# Reading a nanobody interface on a Jannaschia transcriptional regulator

The target is a transcriptional regulator from an uncultured Jannaschia species, or possibly one domain of it.

Target sequence: MNLVQLRMARAGLGWSQERLAEAADMSLYAYKGVEEGRWLGMELYMSRLRAALEQAGITFLDDDGSGFGVRRKGASGAEVWRHLSVR

Starting nanobody sequence: QVQLQESGGGLVQAGGSLRLSCAASGHTSSIFAMGWFRQAPGKEREFVGAIELRGGSTSYADSVKDRFTISRDNAKNTVYLEMNNLKPEDTAVYYCAAQLSPFGNPRRERFYDYWGQGTQVTVSS

The predicted pose of the binder on its target:
């Protein structure tokens, strides 16, 4: 999971930074630093954030030639967001 | 190397108000957050509220939200818990605690490194 996917997933759920920080058992200060790219060596916290978002119905999509992104499980189908390279 | 001293506890009638103080000393510049916890007889210690000393962000347990307010006096290294509309179920020993690491969730007692000895609050009906 990269920072673009993190922001996509939170926005796709309609969650505040506070709500996601709480779900990942983090301080809001630490979470804001993650979203801003301020922290080095945050693998543990990135893992907890990924787990919290997956539990909320997010699937992280690796770049398979269509760009990386996220999918949300919806009532009437999947919603997919992708970060596409602009050339 | 942080010491915490609570004060301001006592006996108060239901509907009344009380302000607790927590004075921090020692390496106080290393403190990220100050929290208030409480323990009633025969119950587990529970989160009441916390303040992040950077930016002043506060959080509260649902049971005390809108009745309790946490504030800080930066010049005195002191945090306050202002308790209004007190109820008999607020009767407990109240503990002040300090969290050094900025990463742990301030609502969880496991992330607090230093603790005061507690102050008794008793709310009579």
């Amino acid at each position: 999971m990269n920072l673009v996917q993190l922001r996509m997933a939170r926005a796709g759920l309609g969650w505040s930074q506070e709500r996601l920080a709480e779900a990942a058992d983090m301080s809001l200060y630490a979470y804001k630093g993650v979203e801003e790219g301020r922290w080095l060596g945050m693998e543990l916290y990135m893992s907890r954030l990924r787990a919290a978002l997956e539990q909320a119905g997010i699937t992280f999509l690796d770049d398979d030639g269509s760009g990386f992104g996220v999918r949300r499980k919806g009532a009437s189908g999947a919603e997919v967001w992708r970060h596409l390279s602009v050339r | 190397q942080v010491q915490l001293q609570e004060s301001g506890g006592g006996l108060v009638q239901a509907g009344g108000s009380l302000r607790l103080s927590c004075a921090a000393s020692g390496h106080t510049s290393s403190i990220f957050a100050m929290g208030w916890f409480r323990q009633a007889p025969g119950k587990e210690r529970e989160f009441v509220g916390a303040i992040e000393l950077r930016g002043g962000s506060t959080s509260y347990a649902d049971s005390v939200k809108d009745r309790f307010t946490i504030s800080r006096d930066n010049a005195k290294n002191t945090v306050y818990l202002e308790m209004n509309n007190l109820k008999p179920e607020d009767t407990a020993v109240y503990y002040c605690a300090a969290q050094l690491s900025p990463f742990g969730n301030p609502r969880r007692e496991r992330f607090y490194d230093y603790w005061g000895q507690g102050t008794q609050v008793t709310v009579s009906s």

The target's site combines helical residues (Glu22, Leu28, Tyr29, Ala30, Lys32, Val34, Tyr45, Arg48) with loop residues (Asp25, Met26, Ser27, Trp39, Gly41, Met42). Numbering runs sequentially along each chain, without an antibody scheme. All structures and binding outcomes here are computed, and none has experimental support.

Each round makes substitutions in the parent sequence, the best nanobody so far. The first parent has no reliably modelled pose, so its contacts are unknown.

## Round 1

Is p.Leu53Phe/p.Pro102Leu, in CDR2 and CDR3 respectively, expected to raise or lower affinity?

Neither is expected. The larger hydrophobic side chains leave the pose unresolved, and the parent stays.

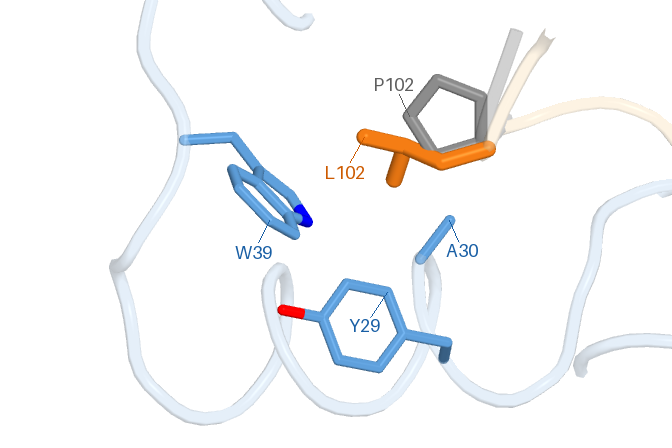
The p.Pro102Leu substitution with target Tyr29, Ala30 and Trp39; close-ups show old side chains gray, new ones orange and target residues blue. Throughout, dashed lines are the polar contacts of just the one model drawn; the discussion ignores those that don't recur across predictions.

## Round 2

Assume p.Phe32Asp/p.Pro102Ser puts polar residues into CDR1 and CDR3. Is binding predicted to drop?

No, it is predicted to stay about level. The pose remains uncertain, so this says little about either position.

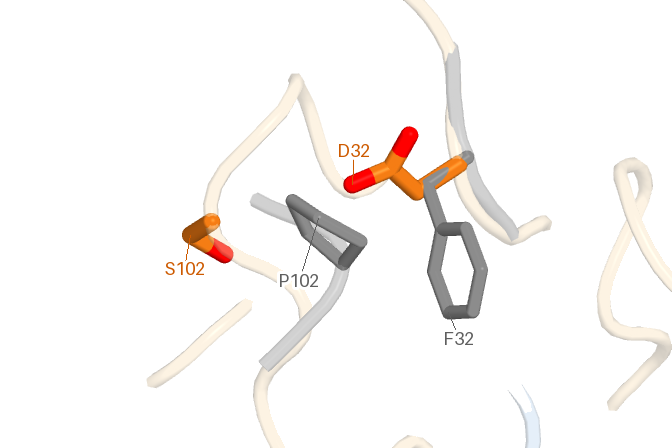
The p.Phe32Asp/p.Pro102Ser substitutions, with no target residue near enough to draw.

## Round 3

How does p.Phe32Asp/p.Phe103Val, which removes aromatic rings from CDR1 and CDR3, compare with the parent?

It probably underperforms. No dependable pose emerges, but p.Phe32Asp was tolerated in round 2, which casts suspicion on shrinking residue 103.

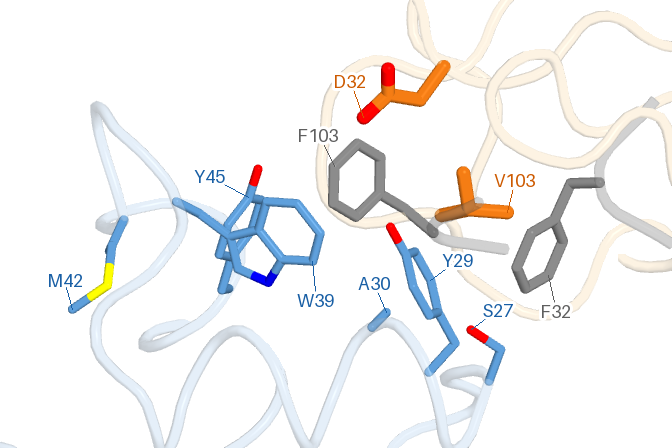
The p.Phe32Asp/p.Phe103Val substitutions with target Tyr29, Trp39 and Tyr45.

## Round 4

Is predicted binding better after p.Pro102Ser/p.Arg110Leu, both in CDR3?

No, it is worse. Serine at 102 was also tolerated in round 2, so the lost positive charge may matter, though there are no trustworthy contacts to check.

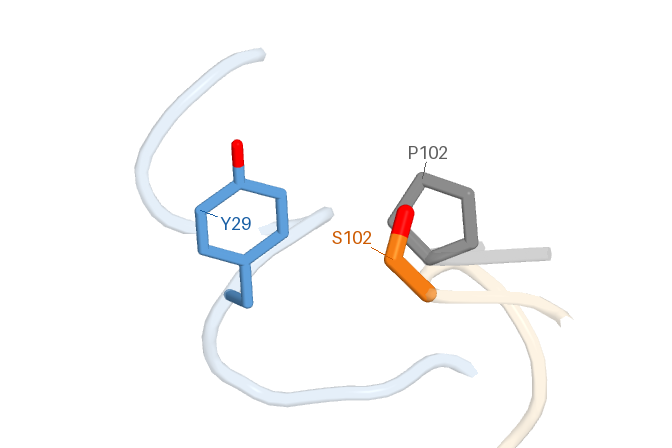
The p.Pro102Ser substitution with target Tyr29.

## Round 5

Is p.Arg108Val/p.Phe111Arg, which moves a charge along CDR3 and removes a ring, expected to enhance or reduce affinity?

It is expected to reduce it. With the pose unsettled, neither substitution can be singled out.

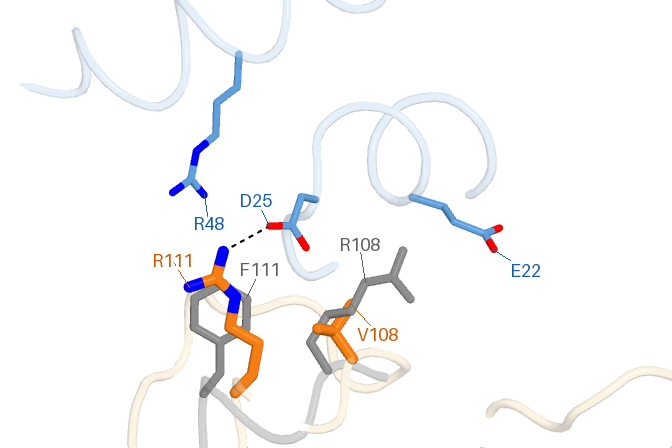
The p.Arg108Val/p.Phe111Arg substitutions with target Glu22, Asp25 and Arg48.

## Round 6

Suppose p.Phe32Tyr/p.Phe103His makes both rings more polar. Is binding predicted to drop?

Yes, it is. There are no firm contacts to explain why, but as in round 3, nanobody residue 103 becomes smaller and less hydrophobic.

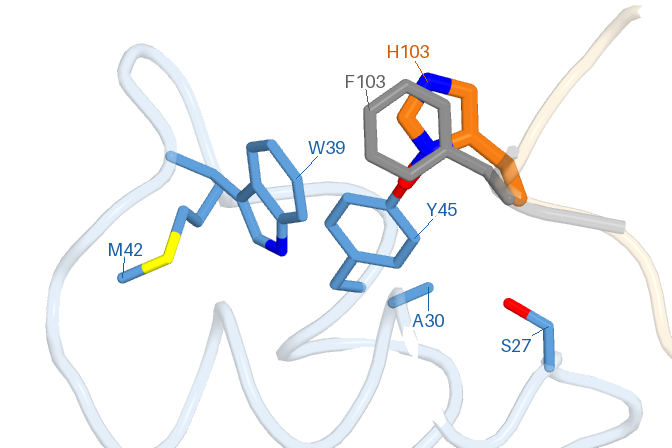
The p.Phe103His substitution with target Ala30, Trp39, Met42 and Tyr45.

## Round 7

How does the CDR3 pair p.Pro102Leu/p.Arg110Lys compare with the parent sequence?

It probably matches it and is not kept, although a pose does appear. Leu102 makes a backbone hydrogen bond to target Ser27 and rests against Tyr29, Ala30 and Trp39. Lys110 forms a salt bridge with target Asp25, suggesting why lysine may serve where leucine did not.

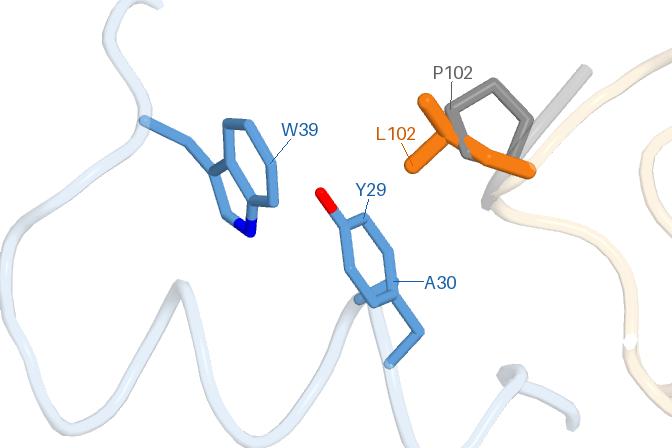
The p.Pro102Leu substitution with target Tyr29, Ala30 and Trp39.

## Round 8

Does predicted binding improve with p.Phe103Arg alone?

No, it worsens, and the pose is unresolved. This isolates position 103, which seems to prefer a hydrophobic ring to a long, charged side chain.

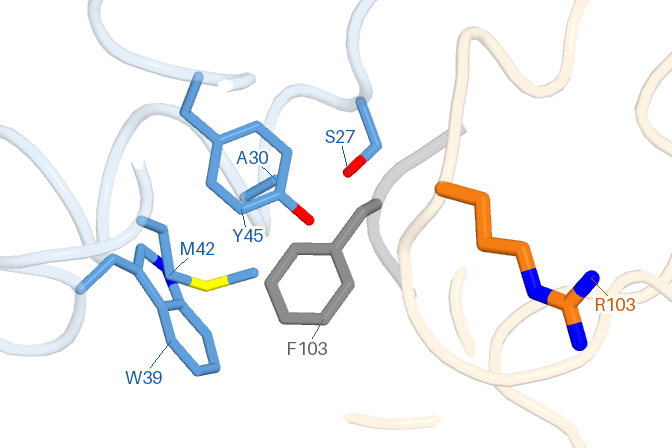
The p.Phe103Arg substitution with target Ala30, Trp39, Met42 and Tyr45.

## Round 9

Is p.Arg107Ser, which removes a CDR3 charge, expected to enhance or reduce affinity?

It is expected to do neither. Ser107 only grazes target Glu22, and the arginine apparently contributes little to this parent.

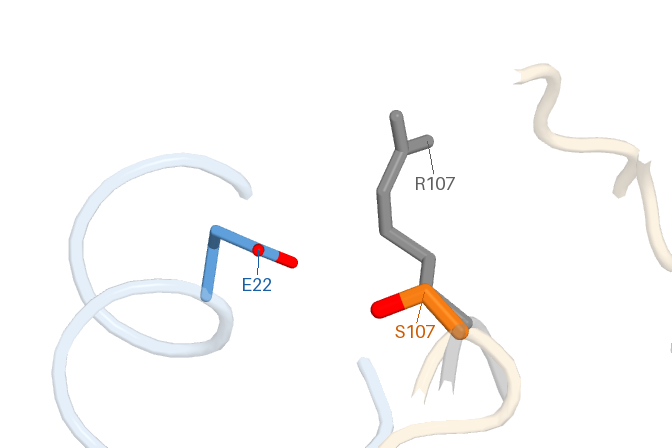
The p.Arg107Ser substitution with target Glu22.

## Round 10

Assume p.Ser57Phe/p.Arg107Lys adds a ring to CDR2 while keeping CDR3's charge. Is binding predicted to drop?

No, it is predicted to rise, and this variant becomes the parent. Phe57 lies against target Glu18 and Leu28, while Lys107 packs and forms a salt bridge with target Glu22. Covering hydrophobic surface and pairing charges could both help, and their shares cannot be separated.

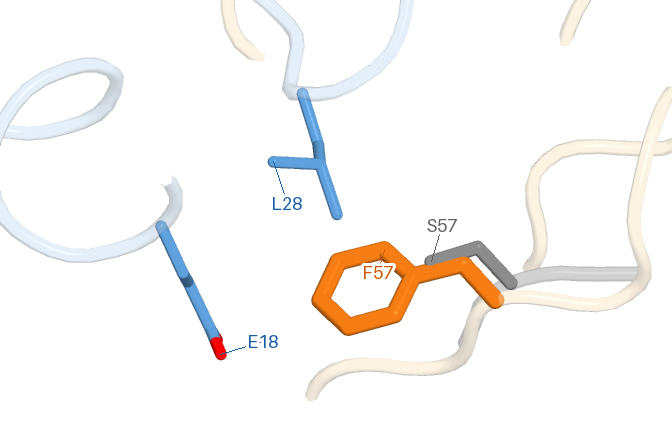
The p.Ser57Phe substitution with target Glu18 and Leu28.

## Round 11

How does p.Asn105Glu/p.Arg110Asn compare with the parent? In CDR3, Asn105 hydrogen-bonds to target Asp25 through both side chain and backbone, and touches Met26. Arg110 forms a salt bridge with Asp25 but sits near the target's like-charged Arg48.

It probably underperforms by a wide margin, and loses its defined pose. Adding a negative charge and removing a positive one beside Asp25 likely turns attraction into repulsion.

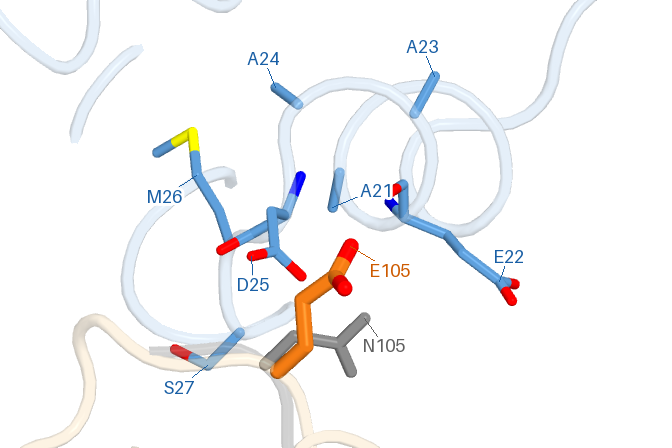
The p.Asn105Glu substitution with target Glu22, Asp25 and Met26.

## Round 12

Is predicted binding better after p.Pro102Val/p.Phe103Trp? Pro102 touches target Tyr29, Phe103 nestles against target Ala30, Trp39 and Tyr45, and both hydrogen-bond to target Ser27 through their backbones.

Yes, it is far better, and both substitutions carry forward. The Ser27 bonds persist, and Trp103 additionally reaches target Met26, Val34 and Met42. Nearby, Asn105 gains a hydrogen bond to target Glu22, and Arg108 meets Asp25. The larger indole ring probably fills a hydrophobic pocket more fully, though valine may contribute too.

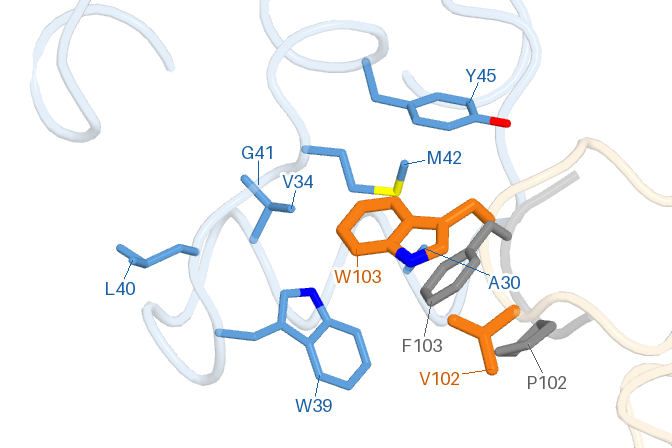
The p.Pro102Val/p.Phe103Trp substitutions with target Val34, Trp39, Met42 and Tyr45.

## Round 13

Is p.Phe32Ile/p.Asn105Ser expected to enhance or reduce affinity? Phe32 leans on target Ser27 and Tyr29, while Asn105 hydrogen-bonds to target Glu22 and Asp25.

It is expected to reduce it sharply. Ile32 makes no lasting contact. Ser105 keeps its packing and its backbone bond to Asp25 but loses the other hydrogen bonds, perhaps because it is too short. The nanobody's Glu52 gains packing on target Ser27 and Leu28, but Trp103 slips away from target Val34.

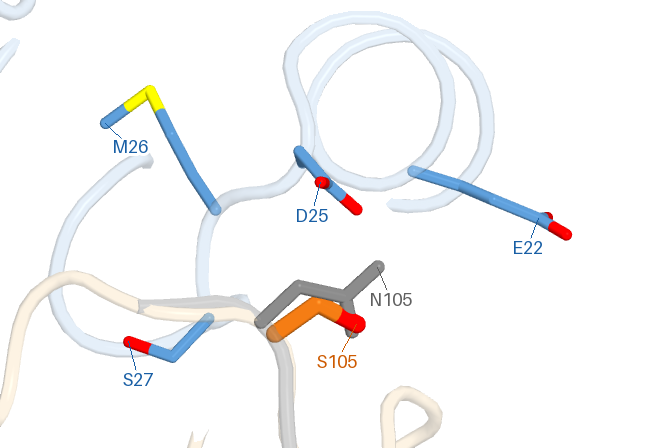
The p.Asn105Ser substitution with target Glu22, Asp25 and Met26.

## Round 14

Suppose p.Glu52Lys/p.Gly104Ser is introduced. Glu52, in CDR2, hydrogen-bonds to the backbone of target Leu28 and Tyr29, and Gly104, in CDR3, brushes target Asp25, Met26, Ser27 and Tyr45. Is binding predicted to drop?

Yes, steeply, and no reliable pose remains. Lysine cannot accept hydrogen bonds from backbone amides as glutamate can, and serine may crowd the space around 104. Either could be responsible.

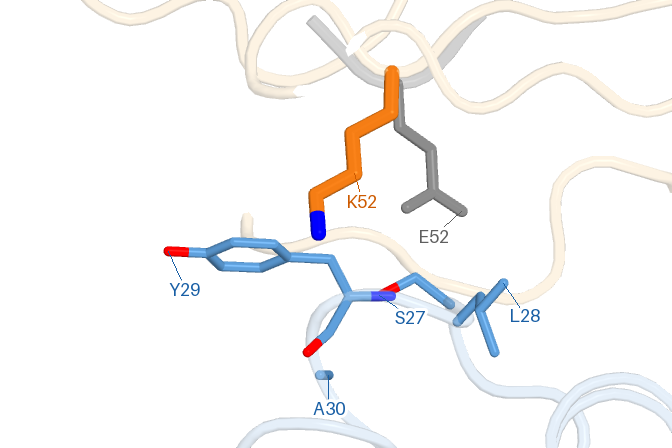
The p.Glu52Lys substitution with target Ser27, Leu28 and Tyr29.

## Round 15

How does p.Gly104Gln/p.Pro106Tyr compare with the parent? Gly104 skims the target's Asp25–Ser27 loop, and Pro106 sits against Ser27.

It probably falls far short, with the pose again uncertain. Glycine permits unusual backbone angles and proline restricts them, so bulky replacements may distort this part of CDR3.

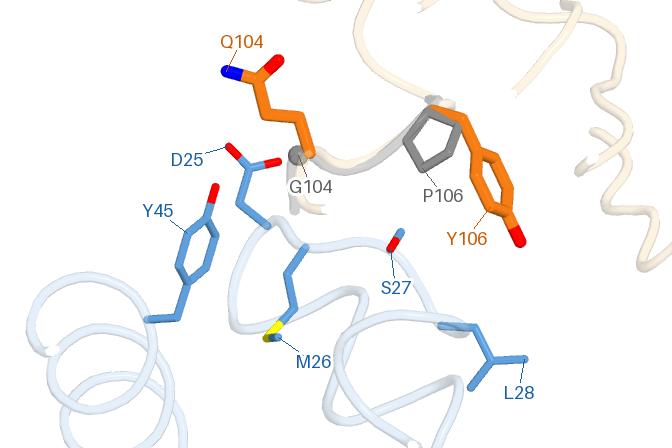
The p.Gly104Gln/p.Pro106Tyr substitutions with target Asp25, Ser27 and Tyr45.

## Round 16

Is predicted binding better after p.Gly104His/p.Asn105Lys? Gly104 lightly contacts that same loop, and Asn105 bonds to target Glu22 and Asp25.

No, it is far worse, and the model cannot place the nanobody with confidence. Lysine might seem suited to these acids, but the fit may be too tight for it or for histidine. Every replacement of Gly104 or Asn105 has fared badly, though always alongside another substitution.

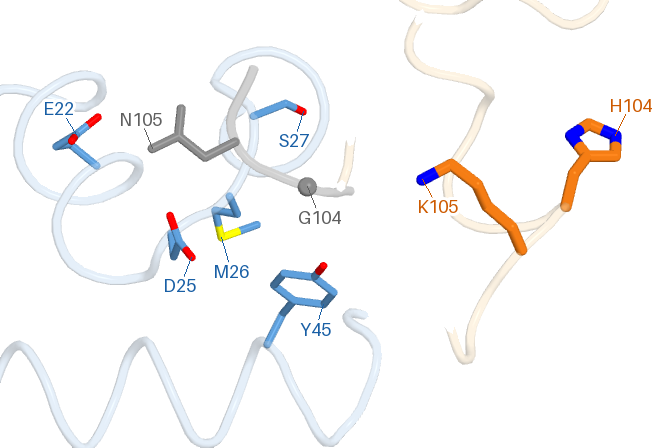
The p.Gly104His/p.Asn105Lys substitutions with target Glu22, Asp25 and Tyr45.

## Round 17

Is p.Trp103Asp expected to enhance or reduce affinity? Trp103 contacts target Met26, Ala30, Val34, Trp39, Met42 and Tyr45.

It is expected to reduce it greatly. Asp103 keeps the backbone bond to target Ser27 and hydrogen-bonds to Tyr45, but leaves the rest of the pocket empty. Polar bonding apparently cannot replace the buried ring, even though Arg110 no longer sits close to target Arg48.

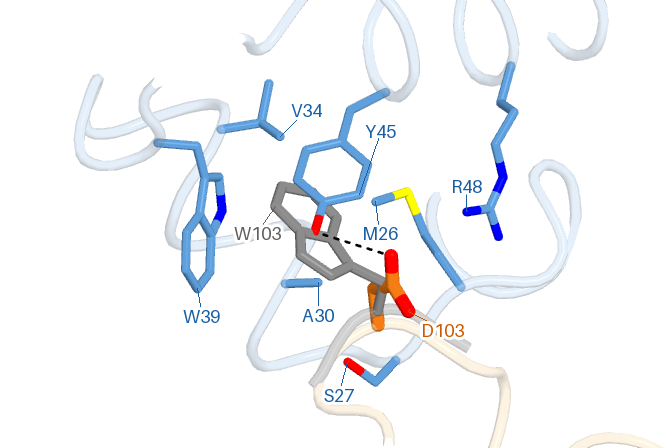
The p.Trp103Asp substitution with target Met26, Val34, Trp39 and Tyr45.

## Round 18

Assume p.Phe32Tyr adds a hydroxyl to the ring touching target Ser27 and Tyr29. Is binding predicted to drop?

No, it is predicted to stay about level, and the parent is retained. Tyr32 holds no consistent contact, while Glu52 gains packing on target Ser27. The contacts of Phe32 thus seem dispensable, which points toward p.Asn105Ser as the likelier problem in round 13.

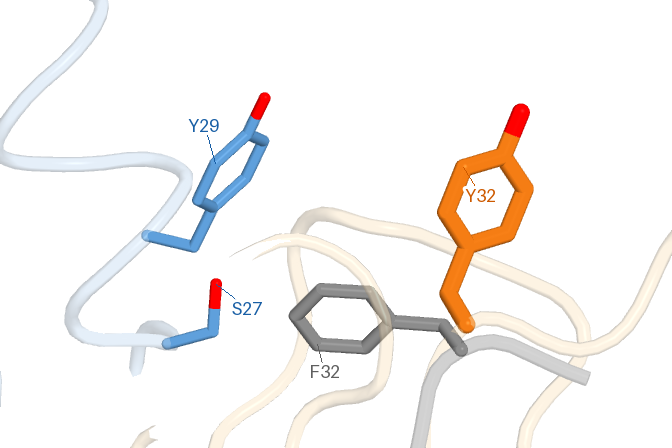
The p.Phe32Tyr substitution with target Ser27 and Tyr29.

## Round 19

How does p.Phe111Tyr compare with the parent, whose CDR3 Phe111 rests on target Asp25?

It probably outperforms it, and is kept. Tyr111 retains that packing and adds hydrogen bonds to target Asp25 and Arg48, plausibly because a hydroxyl can both donate and accept. Arg108 stops packing against Asp25, and Arg110 loses its unfavorable closeness to target Arg48.

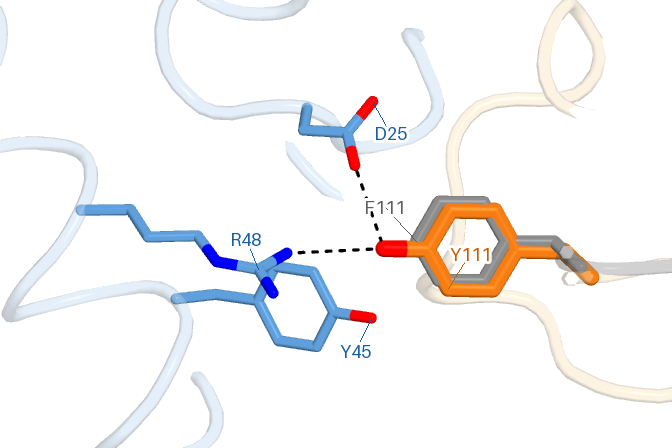
The p.Phe111Tyr substitution with target Asp25, Tyr45 and Arg48.

## What the target wants from a binder

The best design carries p.Ser57Phe/p.Pro102Val/p.Phe103Trp/p.Arg107Lys/p.Phe111Tyr. It is predicted to bind far better than the starting nanobody, with moderate confidence in its interface.

Final sequence: QVQLQESGGGLVQAGGSLRLSCAASGHTSSIFAMGWFRQAPGKEREFVGAIELRGGFTSYADSVKDRFTISRDNAKNTVYLEMNNLKPEDTAVYYCAAQLSVWGNPKRERYYDYWGQGTQVTVSS

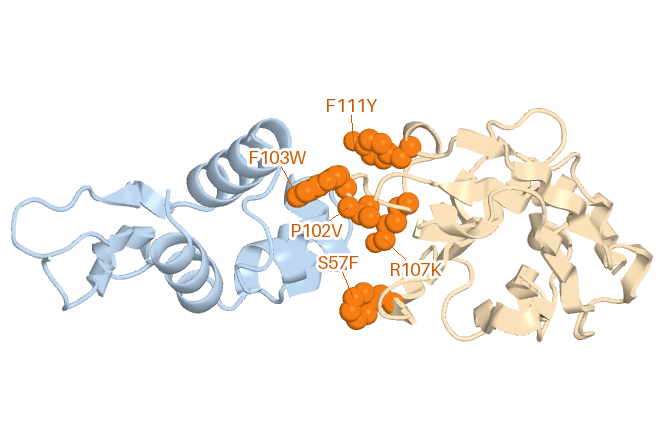
The final complex, with the target pale blue, the nanobody pale orange and side chains that differ from the start as orange spheres.

The predictions favor a large hydrophobic ring at nanobody position 103, best tryptophan, in the target pocket formed by Met26, Ala30, Val34, Trp39, Gly41, Met42 and Tyr45. The backbones of nanobody residues 102 and 103 hold target Ser27, and the side chain at 102 appears more forgiving.

Around target Glu22 and Asp25, they favor hydrogen bonding from Asn105 and Tyr111, and positive side chains at 107, 108 and 110 to form salt bridges. In CDR2, Glu52 binds the backbone of target Leu28 and Tyr29, while Phe57 covers those residues and target Lys32.

The predictions argue against small or charged residues at 103. With less certainty, since these substitutions came in pairs, they also discourage replacing Gly104, Asn105 or Pro106, reversing the charge at 52, and removing the positive charge at 110.